Substitutions in a minibinder against ribosomal protein S12

Target, eukaryotic 40S ribosomal protein S12: MADDEETPVETAAGEGEVPVAEAAPAMDVETALKMVLKNALVHDGLARGLHECAKALDQEKGQLCVLSASCNEPAYTKLVEALCAEHGVNLMKVSDGKQLGEWAGLAKLDKEGGARKVIGCSCVVVKEWGEESDALNVLQDYFKSQK

Starting binder, 73 residues: NIEEYIERRKRELRFFIRVALRFLRRKIPKNKLSKYIKRLKRYERMAKEVTTLNELESLFAKLIELIEIVQAQ

A model of the two together, with the target as the first chain:
Amino acid sequence: MADDEETPVETAAGEGEVPVAEAAPAMDVETALKMVLKNALVHDGLARGLHECAKALDQEKGQLCVLSASCNEPAYTKLVEALCAEHGVNLMKVSDGKQLGEWAGLAKLDKEGGARKVIGCSCVVVKEWGEESDALNVLQDYFKSQK
Amino acid sequence: NIEEYIERRKRELRFFIRVALRFLRRKIPKNKLSKYIKRLKRYERMAKEVTTLNELESLFAKLIELIEIVQAQ
């Protein structure tokens, strides 16, 4: 019954007739990325900064690469992108290097756990994931939807 | 200050060139490799002499162009 004609139809979009390539995740991709980076950080599995990241990718140790879209280093960005493509490493871009630095543990915490000083980070590479998590699954589903 | 910035960028540029050299050796066929190696070596020598921001950014632009050419092959 439901359909009635008149207007419940918000165009075809209301019917969900196309399987959405984008998965319906339990959490958003940005939150999932933050958690994945935290797990990798605790496991000592992060390379941080363009130098360490390029080295890790060049040595085929990268599982995931995250670049800041605010990075004004096109030469480094191009090299990192080329290395990711060569080795099949998934690549994500985020908008804010300060935020990426916080997620990668480049912040000095004050005595109440708040960030006192944050060092911006243009690139992070996950070498080892650490604990498995729902967040990792969300990211992996996101990368599948990008293909 | 600007002088410290330039010196840091020069160190980053030399590191970037070293990584690019290894990348080229893996991606470029041997019969074409020498011309790209010669070009990167020339850029490395230029990086030692750079004293201004404009010269530095010009070198980064040349490296971007080189990587793009290599990836298009």

The site is a mostly helical surface of the target, where Ala54, Tyr76, Leu79 and Leu83 offer nonpolar packing among the charged Asp58, Glu73, Lys78 and Glu86. The binder meets it with helices 1 and 3. All structures and binding effects here are computed, not measured, and may be mistaken. Each design is built on and compared with the reference, the best design so far, which is initially the starting binder.

The first design changes binder Phe16 to Thr and Gln71 to Ile, and predicted affinity falls. No reliable bound structure emerges. Phe16 in helix 1 packs against target Tyr76 and Leu79, whereas Gln71 in helix 3 only grazes Ala82, so losing the ring is the likelier, though untested, cause.

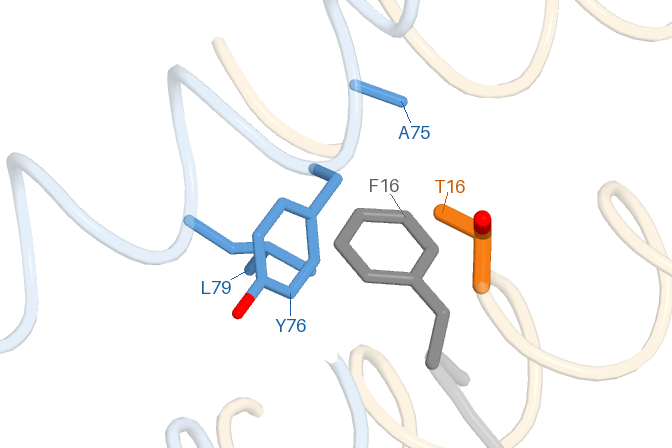
Binder Phe16 to Thr near target Ala75, Tyr76 and Leu79, with the old side chain gray, the new one orange and target residues blue. Only one of the repeated predictions is pictured each time, with dashes for its possible hydrogen bonds; a bond that most other predictions lack is treated as absent in the text.

Changing Phe15 to Tyr together with Gln71 to Arg gives a predicted loss. In the reference, Phe15 of helix 1 lies against target His51 and Ala54. The new complex is too uncertain to show what the added hydroxyl or charge does.

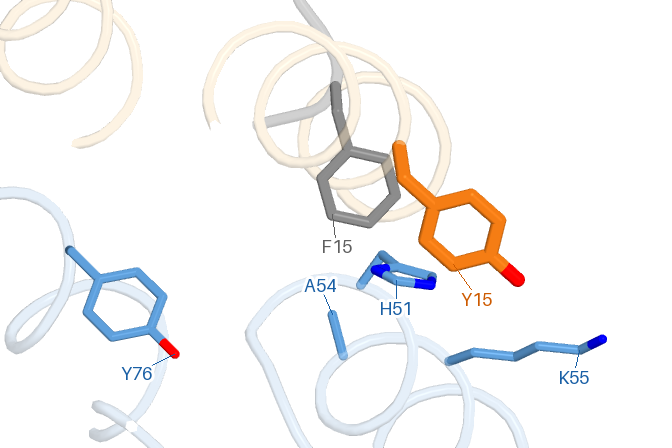
Binder Phe15 to Tyr beside target His51, Ala54, Lys55 and Tyr76.

With Ile67 to Leu in helix 3, predicted affinity is essentially unchanged. Leucine keeps the contact with target Leu79 and gives up Lys78, while binder Phe23 reaches target Leu83. The two similar hydrophobic side chains appear interchangeable, and Ile67 stays.

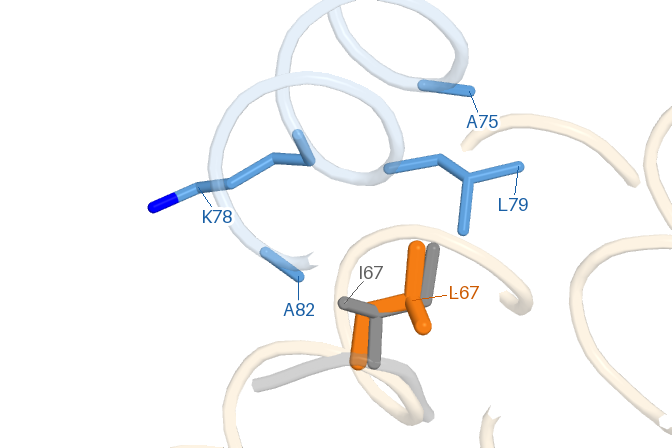
Binder Ile67 to Leu among target Ala75, Lys78, Leu79 and Ala82.

The modelled interface deteriorates when Arg22 to Lys is combined with Phe23 to Ile. These helix 1 residues originally supply a salt bridge to target Asp58 and packing on Ala82 and Glu86, respectively. Both replacements have less reach, but without a dependable placement of the binder, the cause stays open.

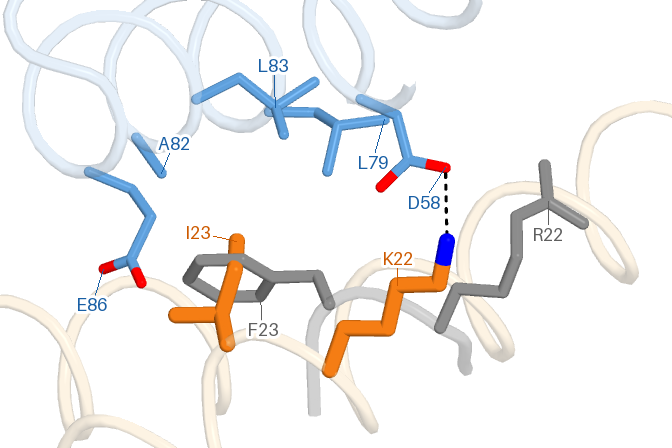
Binder Arg22 to Lys and Phe23 to Ile near target Asp58, Leu79, Ala82, Leu83 and Glu86.

Phe23 to Trp produces a large predicted gain. Where phenylalanine touches target Ala82 and Glu86, tryptophan covers Leu79, Ala82 and Leu83. Binder Ala20 also meets Leu79, although Phe15 leaves Ala54. The broader ring probably buries this hydrophobic patch more completely. This design becomes the reference.

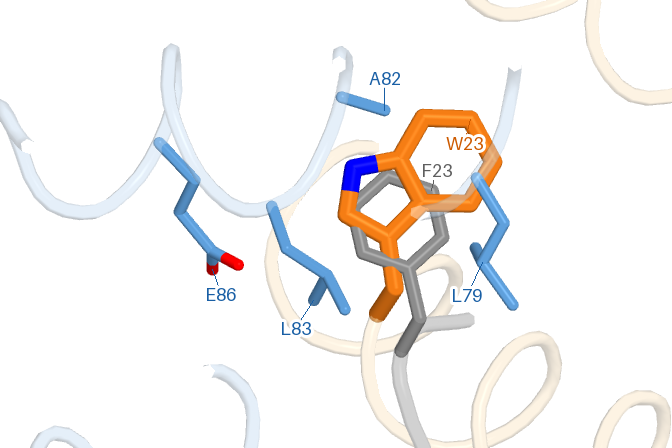
Binder Phe23 to Trp against target Leu79, Ala82, Leu83 and Glu86.

Pairing Phe16 to His with Trp23 to Phe causes a large predicted loss, and the binder cannot be placed with confidence. Reverting position 23 presumably surrenders the preceding gain. Histidine may add to the cost, since it is more polar than Phe16, which in the reference spans target Leu50, His51, Ala54, Tyr76 and Leu79.

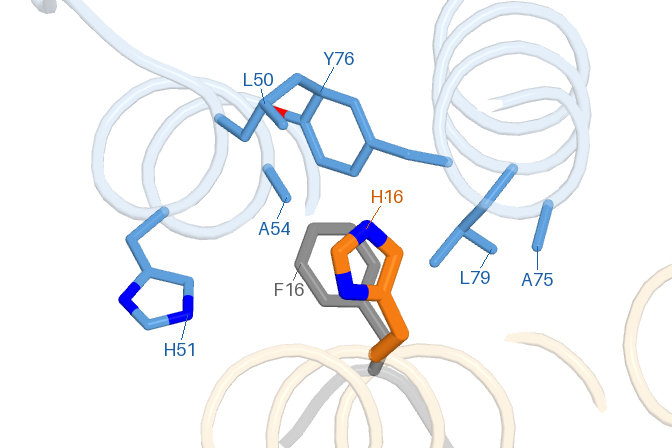
Binder Phe16 to His among target Leu50, His51, Ala54, Ala75, Tyr76 and Leu79.

On changing Ile64 to Ala in helix 3, predicted affinity rises sharply. Alanine retains target Pro74 and Ala75 and adds Lys78. Binder Glu12 gains a hydrogen bond to target Tyr76 and Phe60 packs on Glu73, while Phe16 loses His51. A smaller side chain plausibly lets the helix settle closer. The reference now carries Trp23 and Ala64.

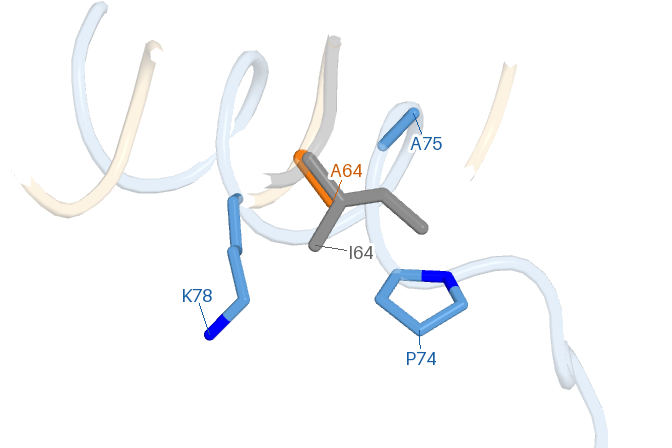
Binder Ile64 to Ala facing target Pro74, Ala75 and Lys78.

Glu12 to Phe and Phe15 to Lys, both in helix 1, bring a predicted loss. Phe12 packs on target His51 and Tyr76 but cannot keep the hydrogen bond to Tyr76. Lys15 holds His51 and loses Lys55, whose like charge may repel it. Binder Phe16 also leaves target Leu50. Either substitution could be responsible.

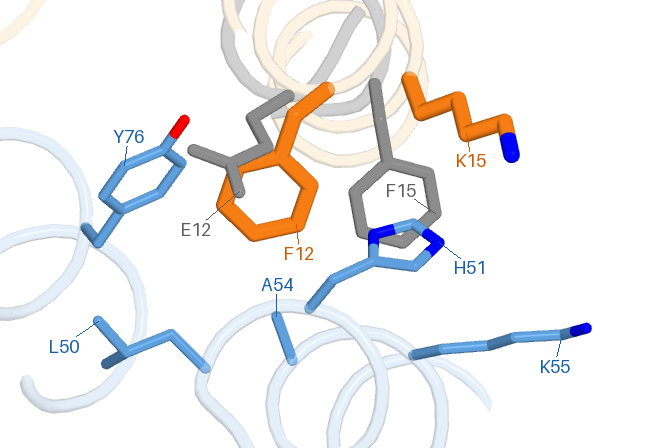
Binder Glu12 to Phe and Phe15 to Lys near target Leu50, His51, Ala54, Lys55 and Tyr76.

With Arg9 to Lys and Val19 to His in helix 1, the modelled interface deteriorates markedly. Lys9 preserves the salt bridge to target Glu73. His19 forms hydrogen bonds to target His51 and Asp58 but abandons valine's packing on Leu79, and binder Glu12 loses its bond to Tyr76. This suggests that the new polar contacts do not repay the lost hydrophobic one.

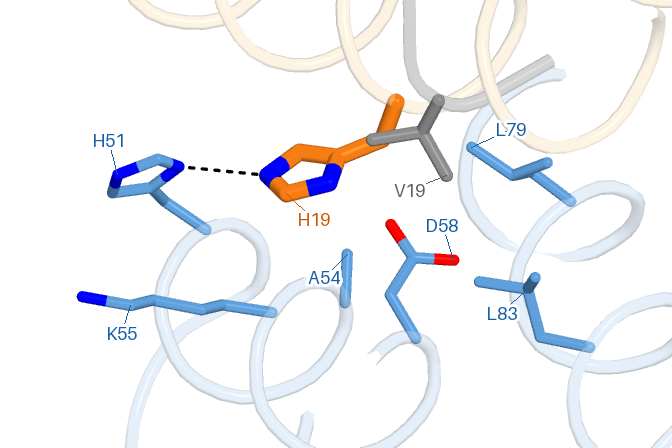
Binder Val19 to His among target His51, Ala54, Lys55, Asp58, Leu79 and Leu83.

Predicted affinity falls steeply for Arg26 to Gly with Glu68 to His. Arg26 in helix 1 forms salt bridges to target Asp58 and Glu86, which glycine cannot make. His68 in helix 3 still packs on target Lys78 but loses the charge pairing. Binder Ala20 and Trp23 also slip off Leu79, so the cost may be shared.

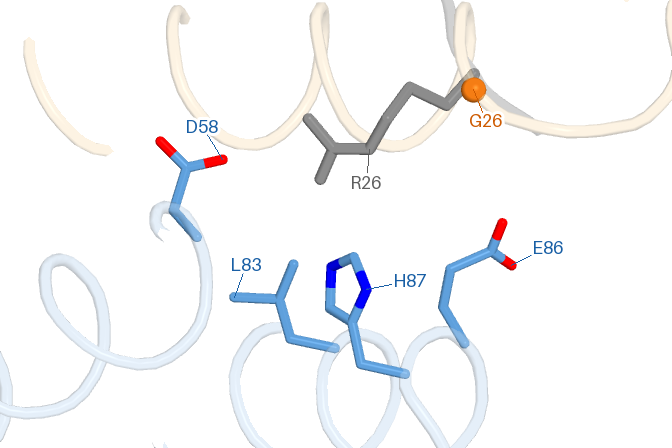
Binder Arg26 to Gly near target Asp58, Leu83, Glu86 and His87.

Phe15 to Gln alongside Arg26 to Asn yields a large predicted loss. Gln15 hydrogen-bonds to the backbone of target His51 and to Tyr76, but gives up Lys55, and binder Phe16 loses Leu50 and Ala54. Short, neutral Asn26 only brushes target Glu86 and His87. The new bonds apparently cannot replace the missing packing and salt bridges.

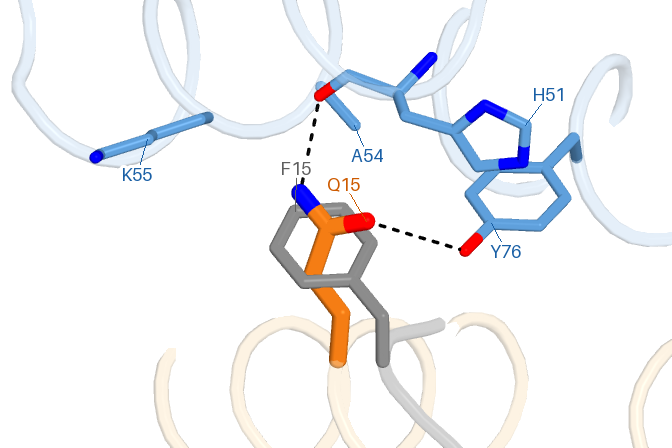
Binder Phe15 to Gln beside target His51, Ala54, Lys55 and Tyr76.

Made alone, Phe15 to Tyr lowers predicted affinity substantially. Tyrosine packs on target His51 and Lys55 just as phenylalanine does, and the only contact lost is between binder Phe60 and target Glu73. The contacts do not explain so large an effect.

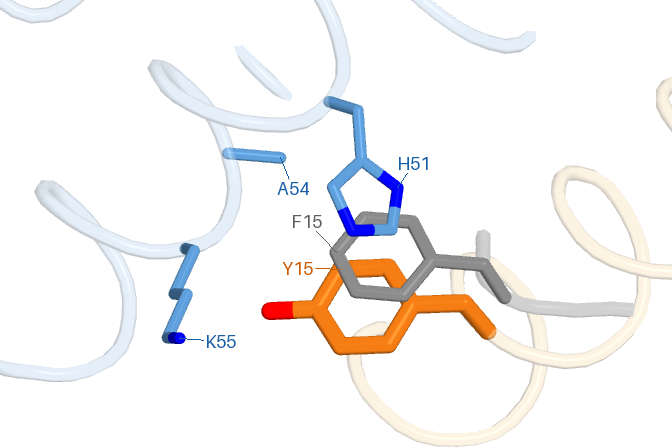
Binder Phe15 to Tyr against target His51, Ala54 and Lys55.

Phe60 to Asn and Glu68 to Gln, both in helix 3, leave the modelled interface about as good as before. Asn60 trades packing on target Glu73 and Tyr76 for a hydrogen bond to Glu73, and Gln68 replaces the Lys78 salt bridge with a hydrogen bond. Binder Leu13 now contacts Tyr76, perhaps compensating for the ring. Neither substitution is kept.

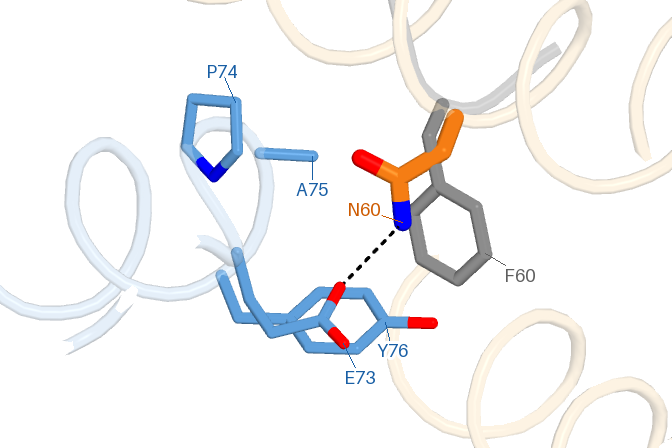
Binder Phe60 to Asn near target Glu73, Pro74, Ala75 and Tyr76.

Ala64 to Met results in a predicted loss. Methionine touches target Pro74 and Ala75 but not Lys78, and binder Phe60 leaves Glu73. The pattern resembles that of the original isoleucine, supporting the inference that bulk here holds helix 3 away from the target.

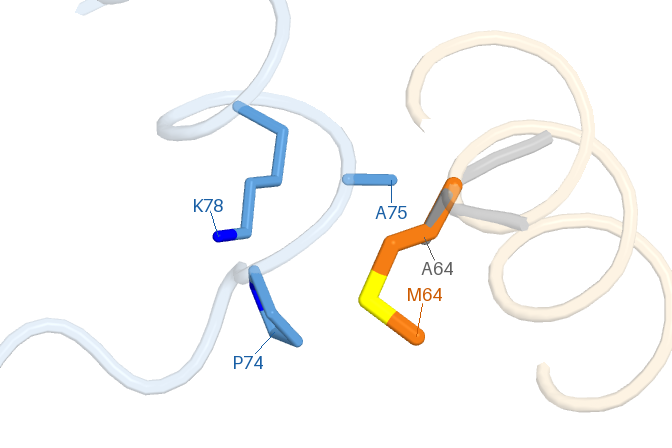
Binder Ala64 to Met facing target Pro74, Ala75 and Lys78.

When Arg26 to His accompanies Ile67 to Met, predicted affinity falls a long way. Met67 keeps the packing on target Lys78 and Leu79, whereas His26 loses the salt bridges to Asp58 and Glu86. Binder Phe16 also loses target Leu50 and Ala54. Removal of the arginine is the more probable cause, though it is not isolated.

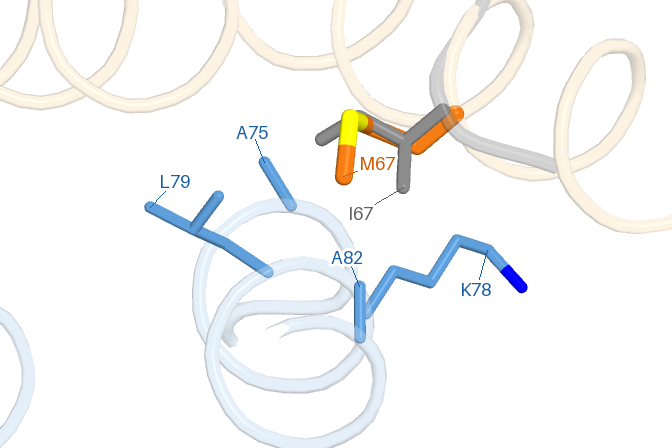
Binder Ile67 to Met among target Ala75, Lys78, Leu79 and Ala82.

Trp23 to Leu carries a large predicted loss. Leucine contacts target Ala82 and Glu86, as phenylalanine does at this position, and misses Leu79 and Leu83. Binder Ala20 leaves Leu79, and Arg26 switches from target Asp58 to target Glu60. Hydrophobicity alone seems insufficient without the breadth of tryptophan.

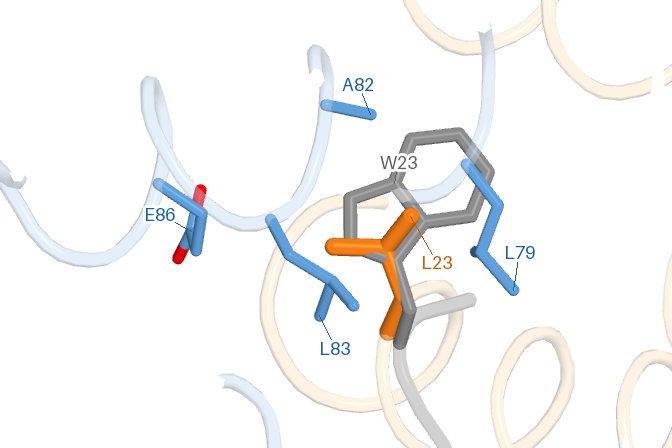
Binder Trp23 to Leu against target Leu79, Ala82, Leu83 and Glu86.

With Phe60 to Lys and Glu68 to Asp, the modelled interface improves. Lys60 still packs on target Tyr76 and forms a salt bridge to Glu73, which binder Arg9 relinquishes. Asp68 keeps both packing and charge pairing with target Lys78. Binder Leu13 gains Tyr76 and Phe16 exchanges Leu79 for His51, while Glu12 loses its hydrogen bond. Lysine plausibly suits a spot that is both acidic and aromatic, but the substitutions are not tested separately. Both are kept.

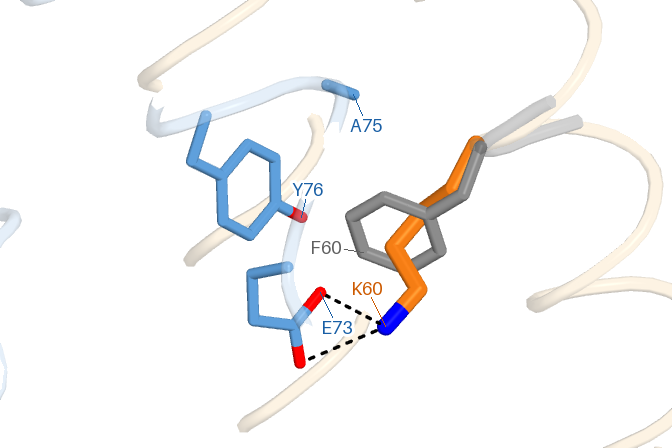
Binder Phe60 to Lys near target Glu73, Ala75 and Tyr76.

This design is the best overall, with Trp23, Lys60, Ala64 and Asp68 giving a confidently modelled interface and a large predicted gain over the start.

Final binder: NIEEYIERRKRELRFFIRVALRWLRRKIPKNKLSKYIKRLKRYERMAKEVTTLNELESLKAKLAELIDIVQAQ

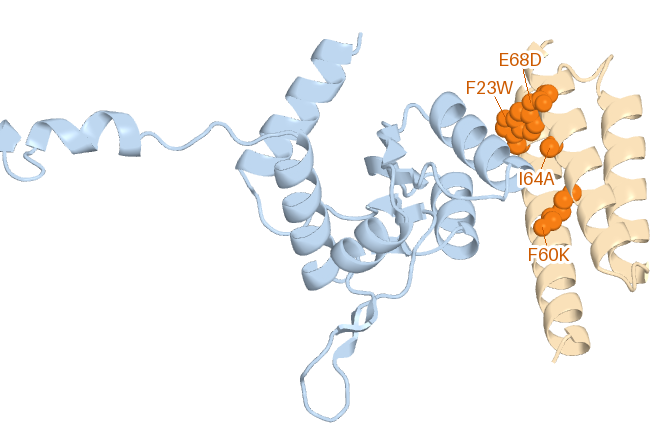
The final complex, with the target pale blue, the binder pale orange and side chains that differ from the start shown as orange spheres.

The predictions favor a hydrophobic center bordered by complementary charges. The clearest preferences are tryptophan at binder position 23, covering target Leu79, Ala82 and Leu83, and a small residue at 64, against Ala75 and Lys78. Binder Phe15 and Phe16 cover the region around target His51 and Ala54, while Val19 and either isoleucine or leucine at 67 pack on Leu79. At the edges, binder Arg22 pairs with target Asp58, Arg26 with Asp58 and Glu86, Lys60 with Glu73, and Asp68 with Lys78, although positions 60 and 68 also accept neutral polar partners together.

The predictions disfavor smaller side chains at binder position 23, bulk at 64 and even an added hydroxyl at 15. They also argue against polar residues at 16 or 19 and against removing Arg26, though that evidence comes only from paired substitutions.